Side-chain substitutions in a minibinder against an ApeI dehydratase-like protein

The target is an ApeI dehydratase-like domain-containing protein from an unclassified Bdellovibrio.

Target sequence: MIDLAKELSGTYTIRTKSDEALEVEIKPSPAWPYFSGHFPQMPVLPAVAMIDISQHFVQEMMQSKNLLSNISSFRIKNPVAPNDKVLVKIQKELKDQAGVPADTYHVSWVSCEGDKPLADISLQFLEL

Starting binder: MLEKVKKVTIIDENGETTEFYLDPEKNKVNNPLEAESFEGSEELKEKLKEAILKGYTISIQFEH

Predicted complex (target, then binder):
């Protein structure tokens, strides 16, 4: 089991933070366990790492460890290599006045250089 | 992150949906986006690998 808080230490800075939005600049470390065996000679951050990191920061944003109920949408658009500077943008979806369910968090991973899209993720969590 | 997976949905570029219903007691996974994490369906594994490679939309529903 990866200790994500430990592995993230020293690798990121918070650019903006509010009740509805969080922007985190991250530089994935070549030492992260996620890169072990994925892939020899061409390290690429795996999809599970993107989910784990996104969930971590959403839970920091909501100040709660609510269980993940769904990855309601996930798409990888471009690979992420060690030492790539990435921006992780999280936006809480405000409930429609028609009473849609559970908090939904939209997470966009983009390259800090050139604004290249890397991944789009939507997460939903169980209520308390 | 790791929980029991009960459903995986894949939507291709044409909007065509494939749904996989799983036994959550047999599919307690650390990596729900890695095909080899799942028991049973070879079709699920192949579709999931394809979806990751081609950037299709993937949805995962957990059981708690």
């Amino acid at each position: 089991m990866i200790d994500l808080a430990k592995e993230l230490s020293g690798t990121y800075t918070i650019r903006t933070k509010s009740d509805e939005a969080l922007e985190v600049e991250i530089k994935p470390s070549p030492a992260w366990p996620y890169f072990s065996g994925h892939f020899p000679q061409m390290p690429v951050l795996p999809a599970v790492a993107m989910i784990d990191i996104s969930q971590h920061f959403v839970q920091e944003m909501m100040q709660s460890k609510n269980l993940l109920s769904n990855i309601s949408s996930f798409r990888i658009k471009n690979p992420v290599a060690p030492n790539d500077k990435v921006l992780v943008k999280i936006q809480k979806e405000l409930k429609d006045q028609a009473g849609v369910p559970a908090d939904t968090y939209h997470v966009s991973w983009v390259s800090c250089e050139g604004d290249k899209p890397l991944a789009d993720i939507s997460l939903q969590f169980l209520e308390l | 992150m790791l929980e029991k997976v009960k459903k995986v949905t894949i939507i291709d570029e044409n909007g065509e949906t494939t749904e996989f219903y799983l036994d959550p007691e047999k599919n307690k996974v650390n990596n729900p986006l890695e095909a080899e994490s799942f028991e049973g369906s070879e079709e699920l594994k192949e579709k999931l690998k394809e979806a990751i490679l081609k950037g299709y939309t993937i949805s995962i529903q957990f059981e708690h």

All structures and binding effects here are computed estimates that only experiment could confirm.

Variant 1. Under Glu3→Tyr and Gly55→Ser, the binder's predicted affinity rises above that of the starting design, our initial reference. Glu3, on the first strand, has no steady target contact, whereas Tyr3 hydrogen-bonds to target Asp52. Loop residue Ser55 keeps glycine's backbone hydrogen bond to target Arg75, and its hydroxyl adds one to the backbone of Ile76. Either substitution could account for the gain, and both carry forward.

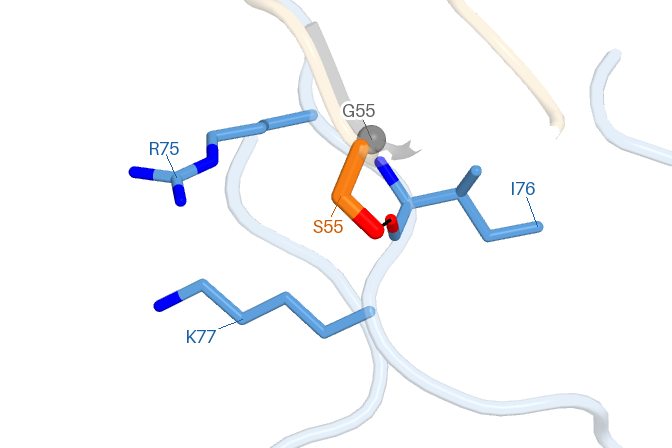
Gly55→Ser beside target Arg75, Ile76 and Lys77, with the old residue in gray, the new in orange and the target's in blue. The close-ups each come from a single predicted structure, whose polar contacts are dashed; some don't hold up in repeat predictions, and the text doesn't count them.

Variant 2. Note on Ser55→Val and His64→Lys: predicted binding goes down sharply. No reliable pose emerges, so we can reason only from the old contacts. Valine lacks the hydroxyl that bonds to the backbone of target Ile76, and lysine replaces the terminal ring resting on target Leu126 with a flexible, charged chain. Either loss may matter.

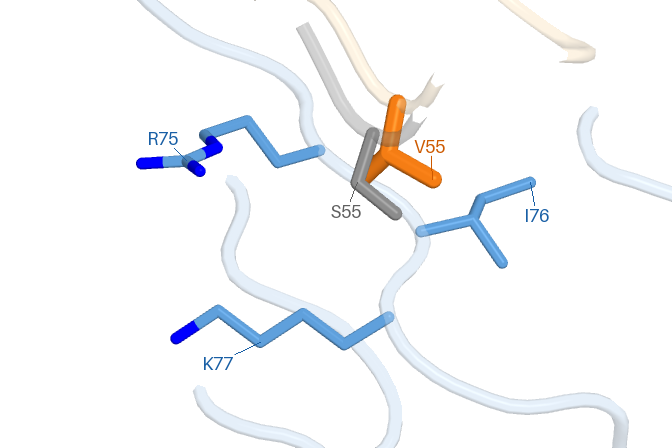
Ser55→Val with target Arg75, Ile76 and Lys77.

Variant 3. The Asn31→Lys, Leu33→Tyr, Phe62→His variant is set against the reference, and its predicted binding is far inferior. The complex cannot be modelled with confidence. In the reference, loop residues Asn31 and Leu33 touch target Val48 and the Ala47, Ile51, Phe74 patch, respectively, while Phe62 on the third strand covers target Leu68 through Ile71. Adding charge or polarity to these largely nonpolar contacts is plausibly costly, but the effects cannot be separated.

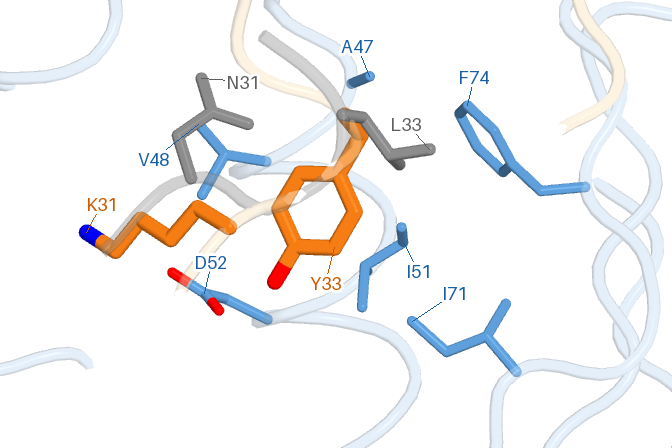
Leu33→Tyr and Asn31→Lys near target Ala47, Val48, Ile51, Asp52 and Phe74.

Variant 4. Assessed with Lys45→Ser, the binder is predicted to outperform the reference. Neither residue at this helix position contacts the target steadily. Elsewhere, binder Met1 and Tyr3 settle against target Leu67, and Tyr3 also meets Leu68 while giving up its bond to Asp52. Binder Ile52 and Thr57 lose some packing. Any benefit is presumably indirect, and the contacts do not establish its cause. Ser45 joins the reference.

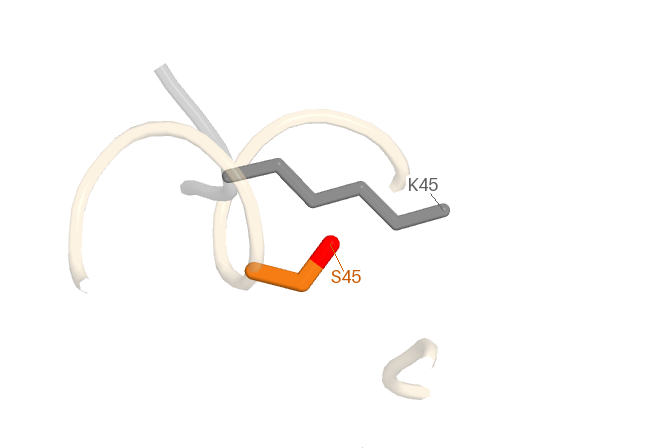
Lys45→Ser, with no target residue near enough to draw.

Variant 5. Our model suggests that Leu33→His severely hinders recognition of the target. Leucine nestles against target Ala47, Ile51 and Phe74. Histidine leaves that patch to touch Val48 and hydrogen-bond to Asp52, while binder Asn31 loses its contacts with those same residues. A new polar bond apparently cannot repay the loss of hydrophobic packing.

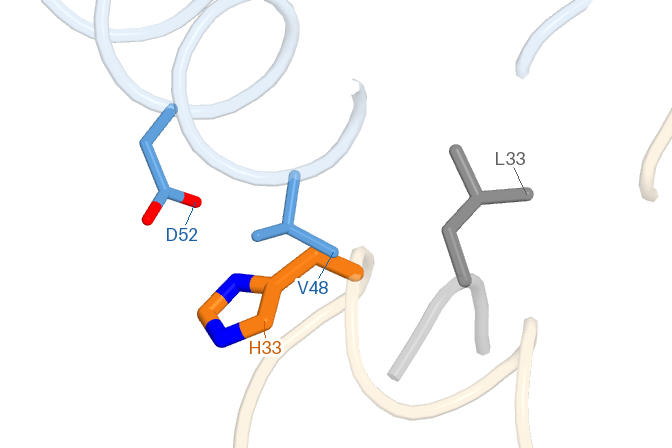
Leu33→His with target Val48 and Asp52, the old binder overlaid on the new pose.

Variant 6. Under Leu33→Lys, Gln61→Asn and Phe62→Ile, predicted affinity falls steeply. There is no trustworthy pose to inspect. Gln61 only grazes target Ser69 and Asn70, so suspicion falls more on the other substitutions: lysine brings charge to the hydrophobic patch around target Ile51, and isoleucine lacks the broad ring that spans Leu68 through Ile71.

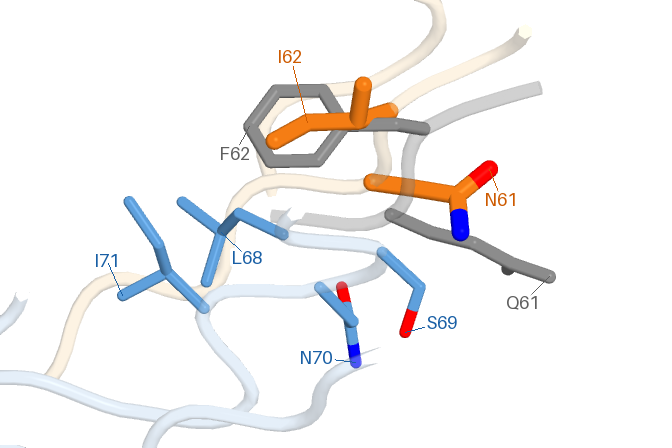
Phe62→Ile and Gln61→Asn beside target Leu68, Ser69, Asn70 and Ile71.

Variant 7. Note on Ile60→Leu: computed binding goes down. Both residues, on the third strand, pair backbone to backbone with target Ile71 and pack against it, so the local contacts do not explain the decline. Farther away, binder Met1 and Tyr3 leave target Leu67. One possibility is that isoleucine, which branches at its β-carbon, supports the strand conformation better than leucine does.

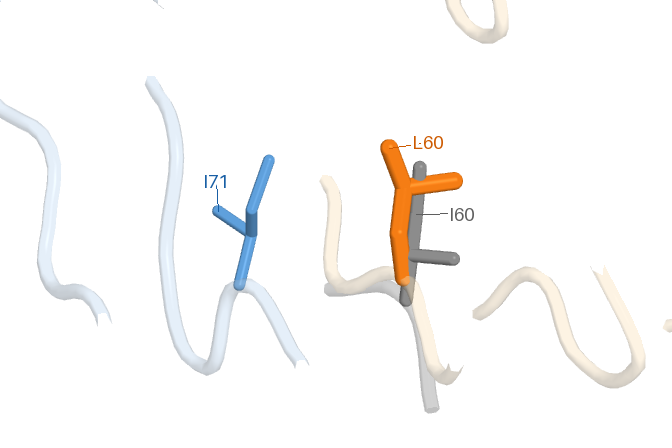
Ile60→Leu against target Ile71.

Variant 8. The Ile60→Val variant is set against the reference, and its predicted binding is about the same. Valine preserves both the backbone pairing and the packing with target Ile71. It is smaller than isoleucine but also β-branched, which supports the inference that shape matters more than bulk here. The reference keeps Ile60.

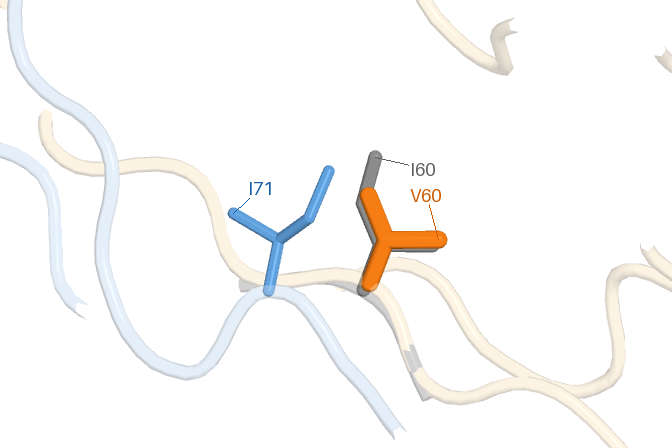
Ile60→Val against target Ile71.

Variant 9. Assessed with Asn27→Val and His64→Tyr, the binder is predicted to underperform the reference. Loop position 27 has no steady target contact before or after. Tyr64 retains histidine's hydrogen bond to the backbone of target Leu68 and its contact with Leu126, and adds packing on Leu67 and Leu68. Meanwhile, binder Tyr3 leaves Leu67 and Asn31 loses its bond to target Asp52. Richer local contacts do not guarantee a gain, and neither substitution can be blamed alone.

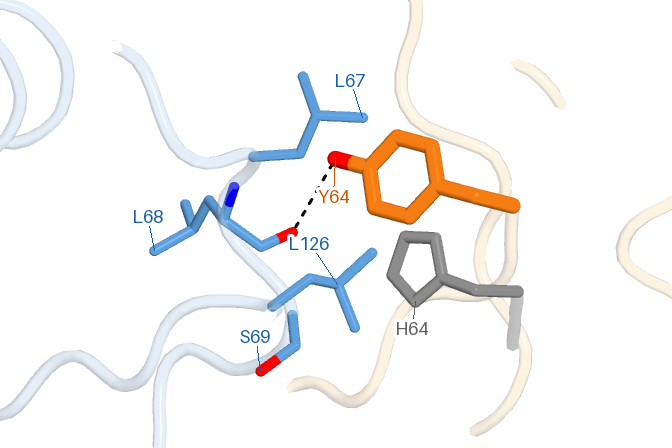
His64→Tyr among target Leu67, Leu68, Ser69 and Leu126.

Variant 10. Our model suggests that Asn31→Asp, Ile52→Lys and Tyr56→Gln together leave recognition of the target essentially unchanged. Asp31 still touches target Val48 but loses the hydrogen bond to Asp52, as one might expect of neighboring carboxylates. Binder Lys52, on the helix, packs against target Ile76, which isoleucine only brushes. Loop position 56 stays marginal to target Phe74 and Arg75. These positions seem tolerant, although opposing effects could cancel, and none of the substitutions is kept.

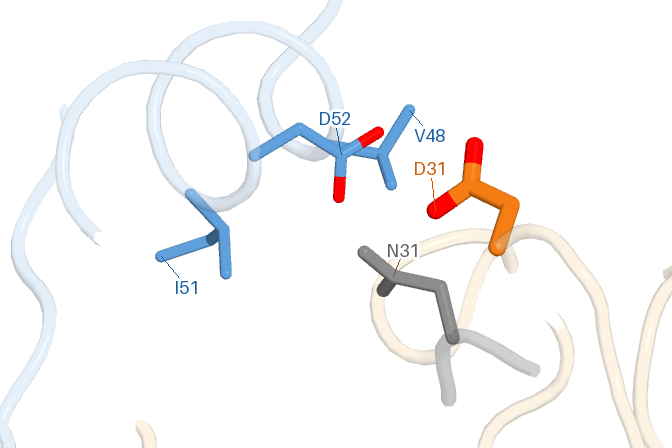
Asn31→Asp near target Val48, Ile51 and Asp52.

Variant 11. Under Asn31→Tyr and Phe62→Met, modelled affinity drops markedly. Tyr31 lies against target Val48 and Asp52 without asparagine's hydrogen bond, and nearby Leu33 loses touch with target Ala47. Met62 keeps the backbone pairing with target Ser69 and packs on Leu68 and Ser69, but no longer reaches Asn70 or Ile71. Crowding in the loop and thinner coverage by the strand could both contribute.

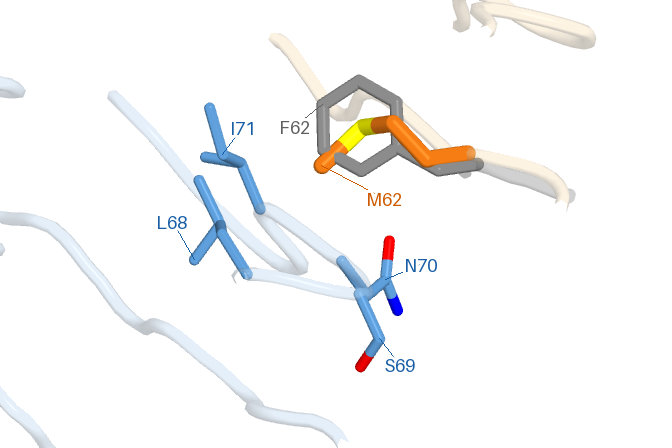
Phe62→Met along target Leu68, Ser69, Asn70 and Ile71.

Variant 12. Note on Ser55→Glu: predicted binding goes down by a wide margin. The backbone bond to target Arg75 survives, but serine's bond to the Ile76 backbone gives way to packing on Ile76 and Lys77. Despite the basic residues nearby, glutamate forms no salt bridge. This single substitution suggests that a short hydroxyl side chain fits the site much better than a long, charged one.

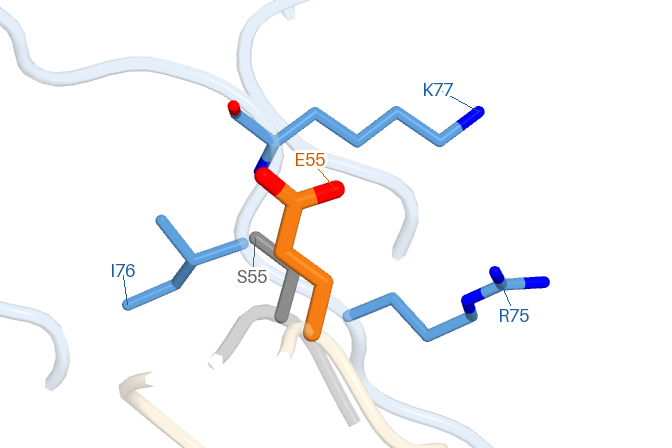
Ser55→Glu beside target Arg75, Ile76 and Lys77.

Variant 13. The Leu33→Arg variant is set against the reference, and its computed binding is much weaker. Arginine forms a salt bridge with target Asp52 and touches Val48, but abandons Ala47, Ile51 and Phe74. As with histidine, binder Asn31 loses its contacts too. Even a complementary charge seems a poor exchange for covering the hydrophobic patch.

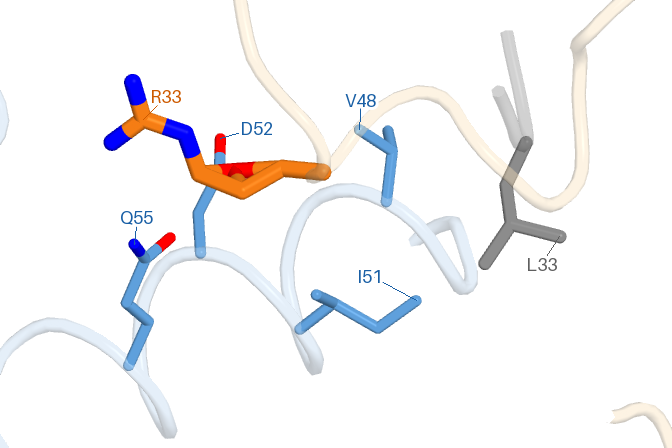
Leu33→Arg with target Val48, Ile51, Asp52 and Gln55, the old binder overlaid on the new pose.

Variant 14. Assessed with His64→Phe, the binder is predicted to fall far short of the reference. Phenylalanine packs broadly against target Leu67, Leu68, Ser69 and Leu126, yet its ring cannot hydrogen-bond to the Leu68 backbone. Histidine and tyrosine both make that bond, so its loss is a likely contributor. Contacts made by binder Met1, Tyr3 and Asn31 also disappear.

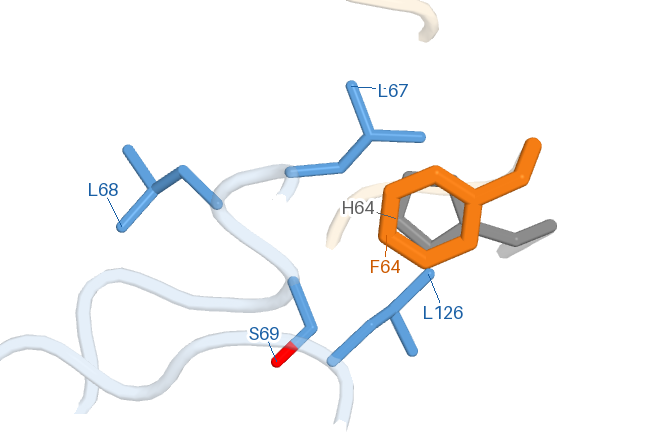
His64→Phe among target Leu67, Leu68, Ser69 and Leu126.

Variant 15. Our model suggests that Ser55→Gln with Gln61→His greatly hinders recognition of the target. Gln55 keeps the backbone bond to target Arg75 and packs on Ile76 and Lys77, but its side chain bonds to the backbone of Lys77 instead of Ile76. His61, on the third strand, makes firmer contact with target Asn70. The resemblance to Glu55 hints that length is a problem even without charge, though His61 may share responsibility.

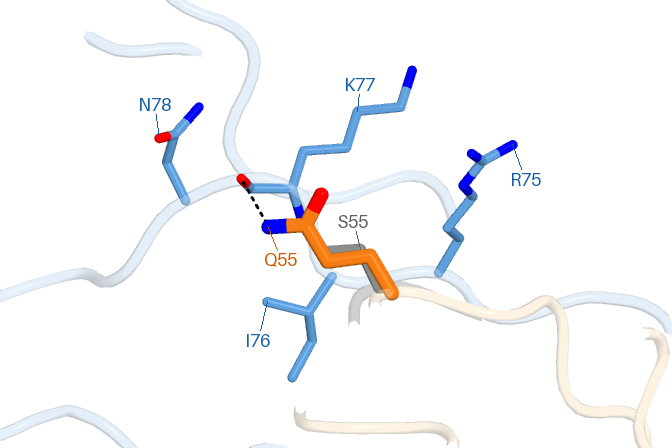
Ser55→Gln beside target Arg75, Ile76, Lys77 and Asn78.

Variant 16. Under Phe62→Val, predicted affinity moves downward. Valine maintains backbone pairing and packing with target Ser69 but loses Leu68, Asn70 and Ile71. Binder Pro32 now touches Ile71, evidently without making up the difference. Although valine generally suits strands, this position appears to need the reach of a larger side chain.

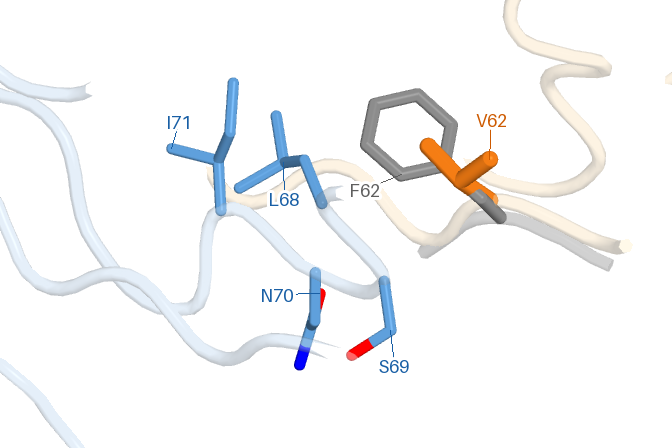
Phe62→Val along target Leu68, Ser69, Asn70 and Ile71.

Variant 17. Note on Asp23→Asn, Asn30→Tyr and His64→Tyr: predicted binding goes up. Loop position 23 has no steady target contact in either form, and Tyr30, also in a loop, just reaches target Val48, where asparagine makes no lasting contact. Tyr64 preserves the bond to the target's Leu68 backbone and the packing on Leu126, and adds Leu67. Because Tyr64 also appears in the weaker variant 9, the gain can be credited only to the combination. All three substitutions are kept.

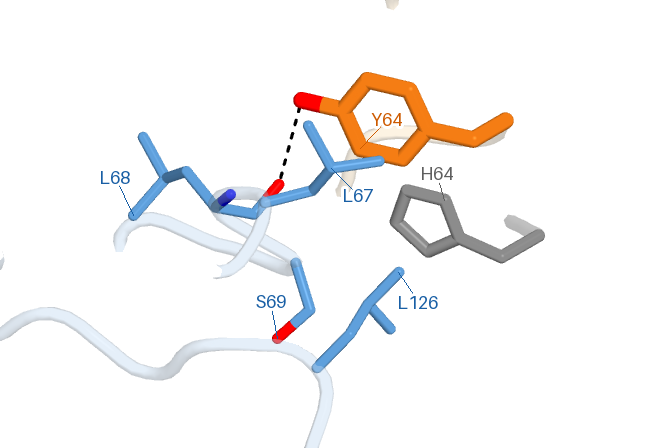
His64→Tyr among target Leu67, Leu68, Ser69 and Leu126.

Variant 17 is the best design overall, carrying Glu3→Tyr, Asp23→Asn, Asn30→Tyr, Lys45→Ser, Gly55→Ser and His64→Tyr. It is predicted to bind far better than the starting design, and its interface is modelled with confidence.

Final binder: MLYKVKKVTIIDENGETTEFYLNPEKNKVYNPLEAESFEGSEELSEKLKEAILKSYTISIQFEY

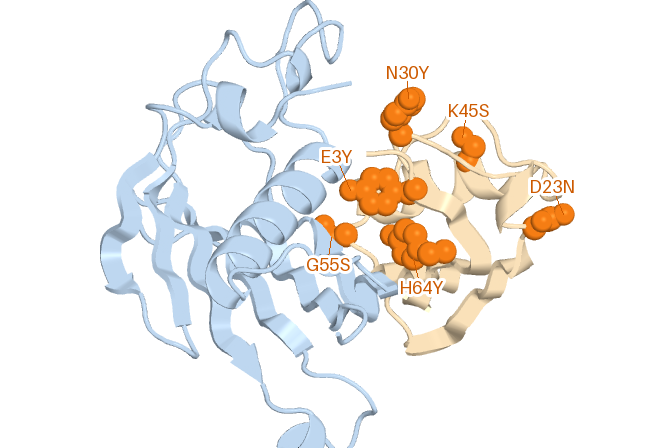
The final complex, with the target in pale blue, the binder in pale orange and side chains that differ from the start as orange spheres.

For this target, the predictions favor a binder strand that pairs with the exposed strand running from Ser69 to Ile76. Binder Ile58, Ile60 and Phe62 make backbone bonds to target Phe74, Ile71 and Ser69, respectively, supported by Thr57 and Ser59. Position 60 does best with a β-branched hydrophobic residue, isoleucine or valine, and position 62 with the broad ring of phenylalanine.

At the ends of that strand, the predictions favor side chains that bond to the target's backbone: a small serine at 55 for Ile76, and a polar ring at 64, histidine or, in the final combination, tyrosine, for Leu68. Beside the strand, binder Leu33 should cover the hydrophobic patch of target Ala47, Ile51 and Phe74, while Asn31 touches Val48 and Tyr3 can bond to Asp52.

The predictions argue against polar or charged residues at binder position 33, even when they bond to target Asp52. They also disfavor long side chains at 55, leucine at 60, smaller replacements for Phe62, and a ring at 64 that cannot hydrogen-bond.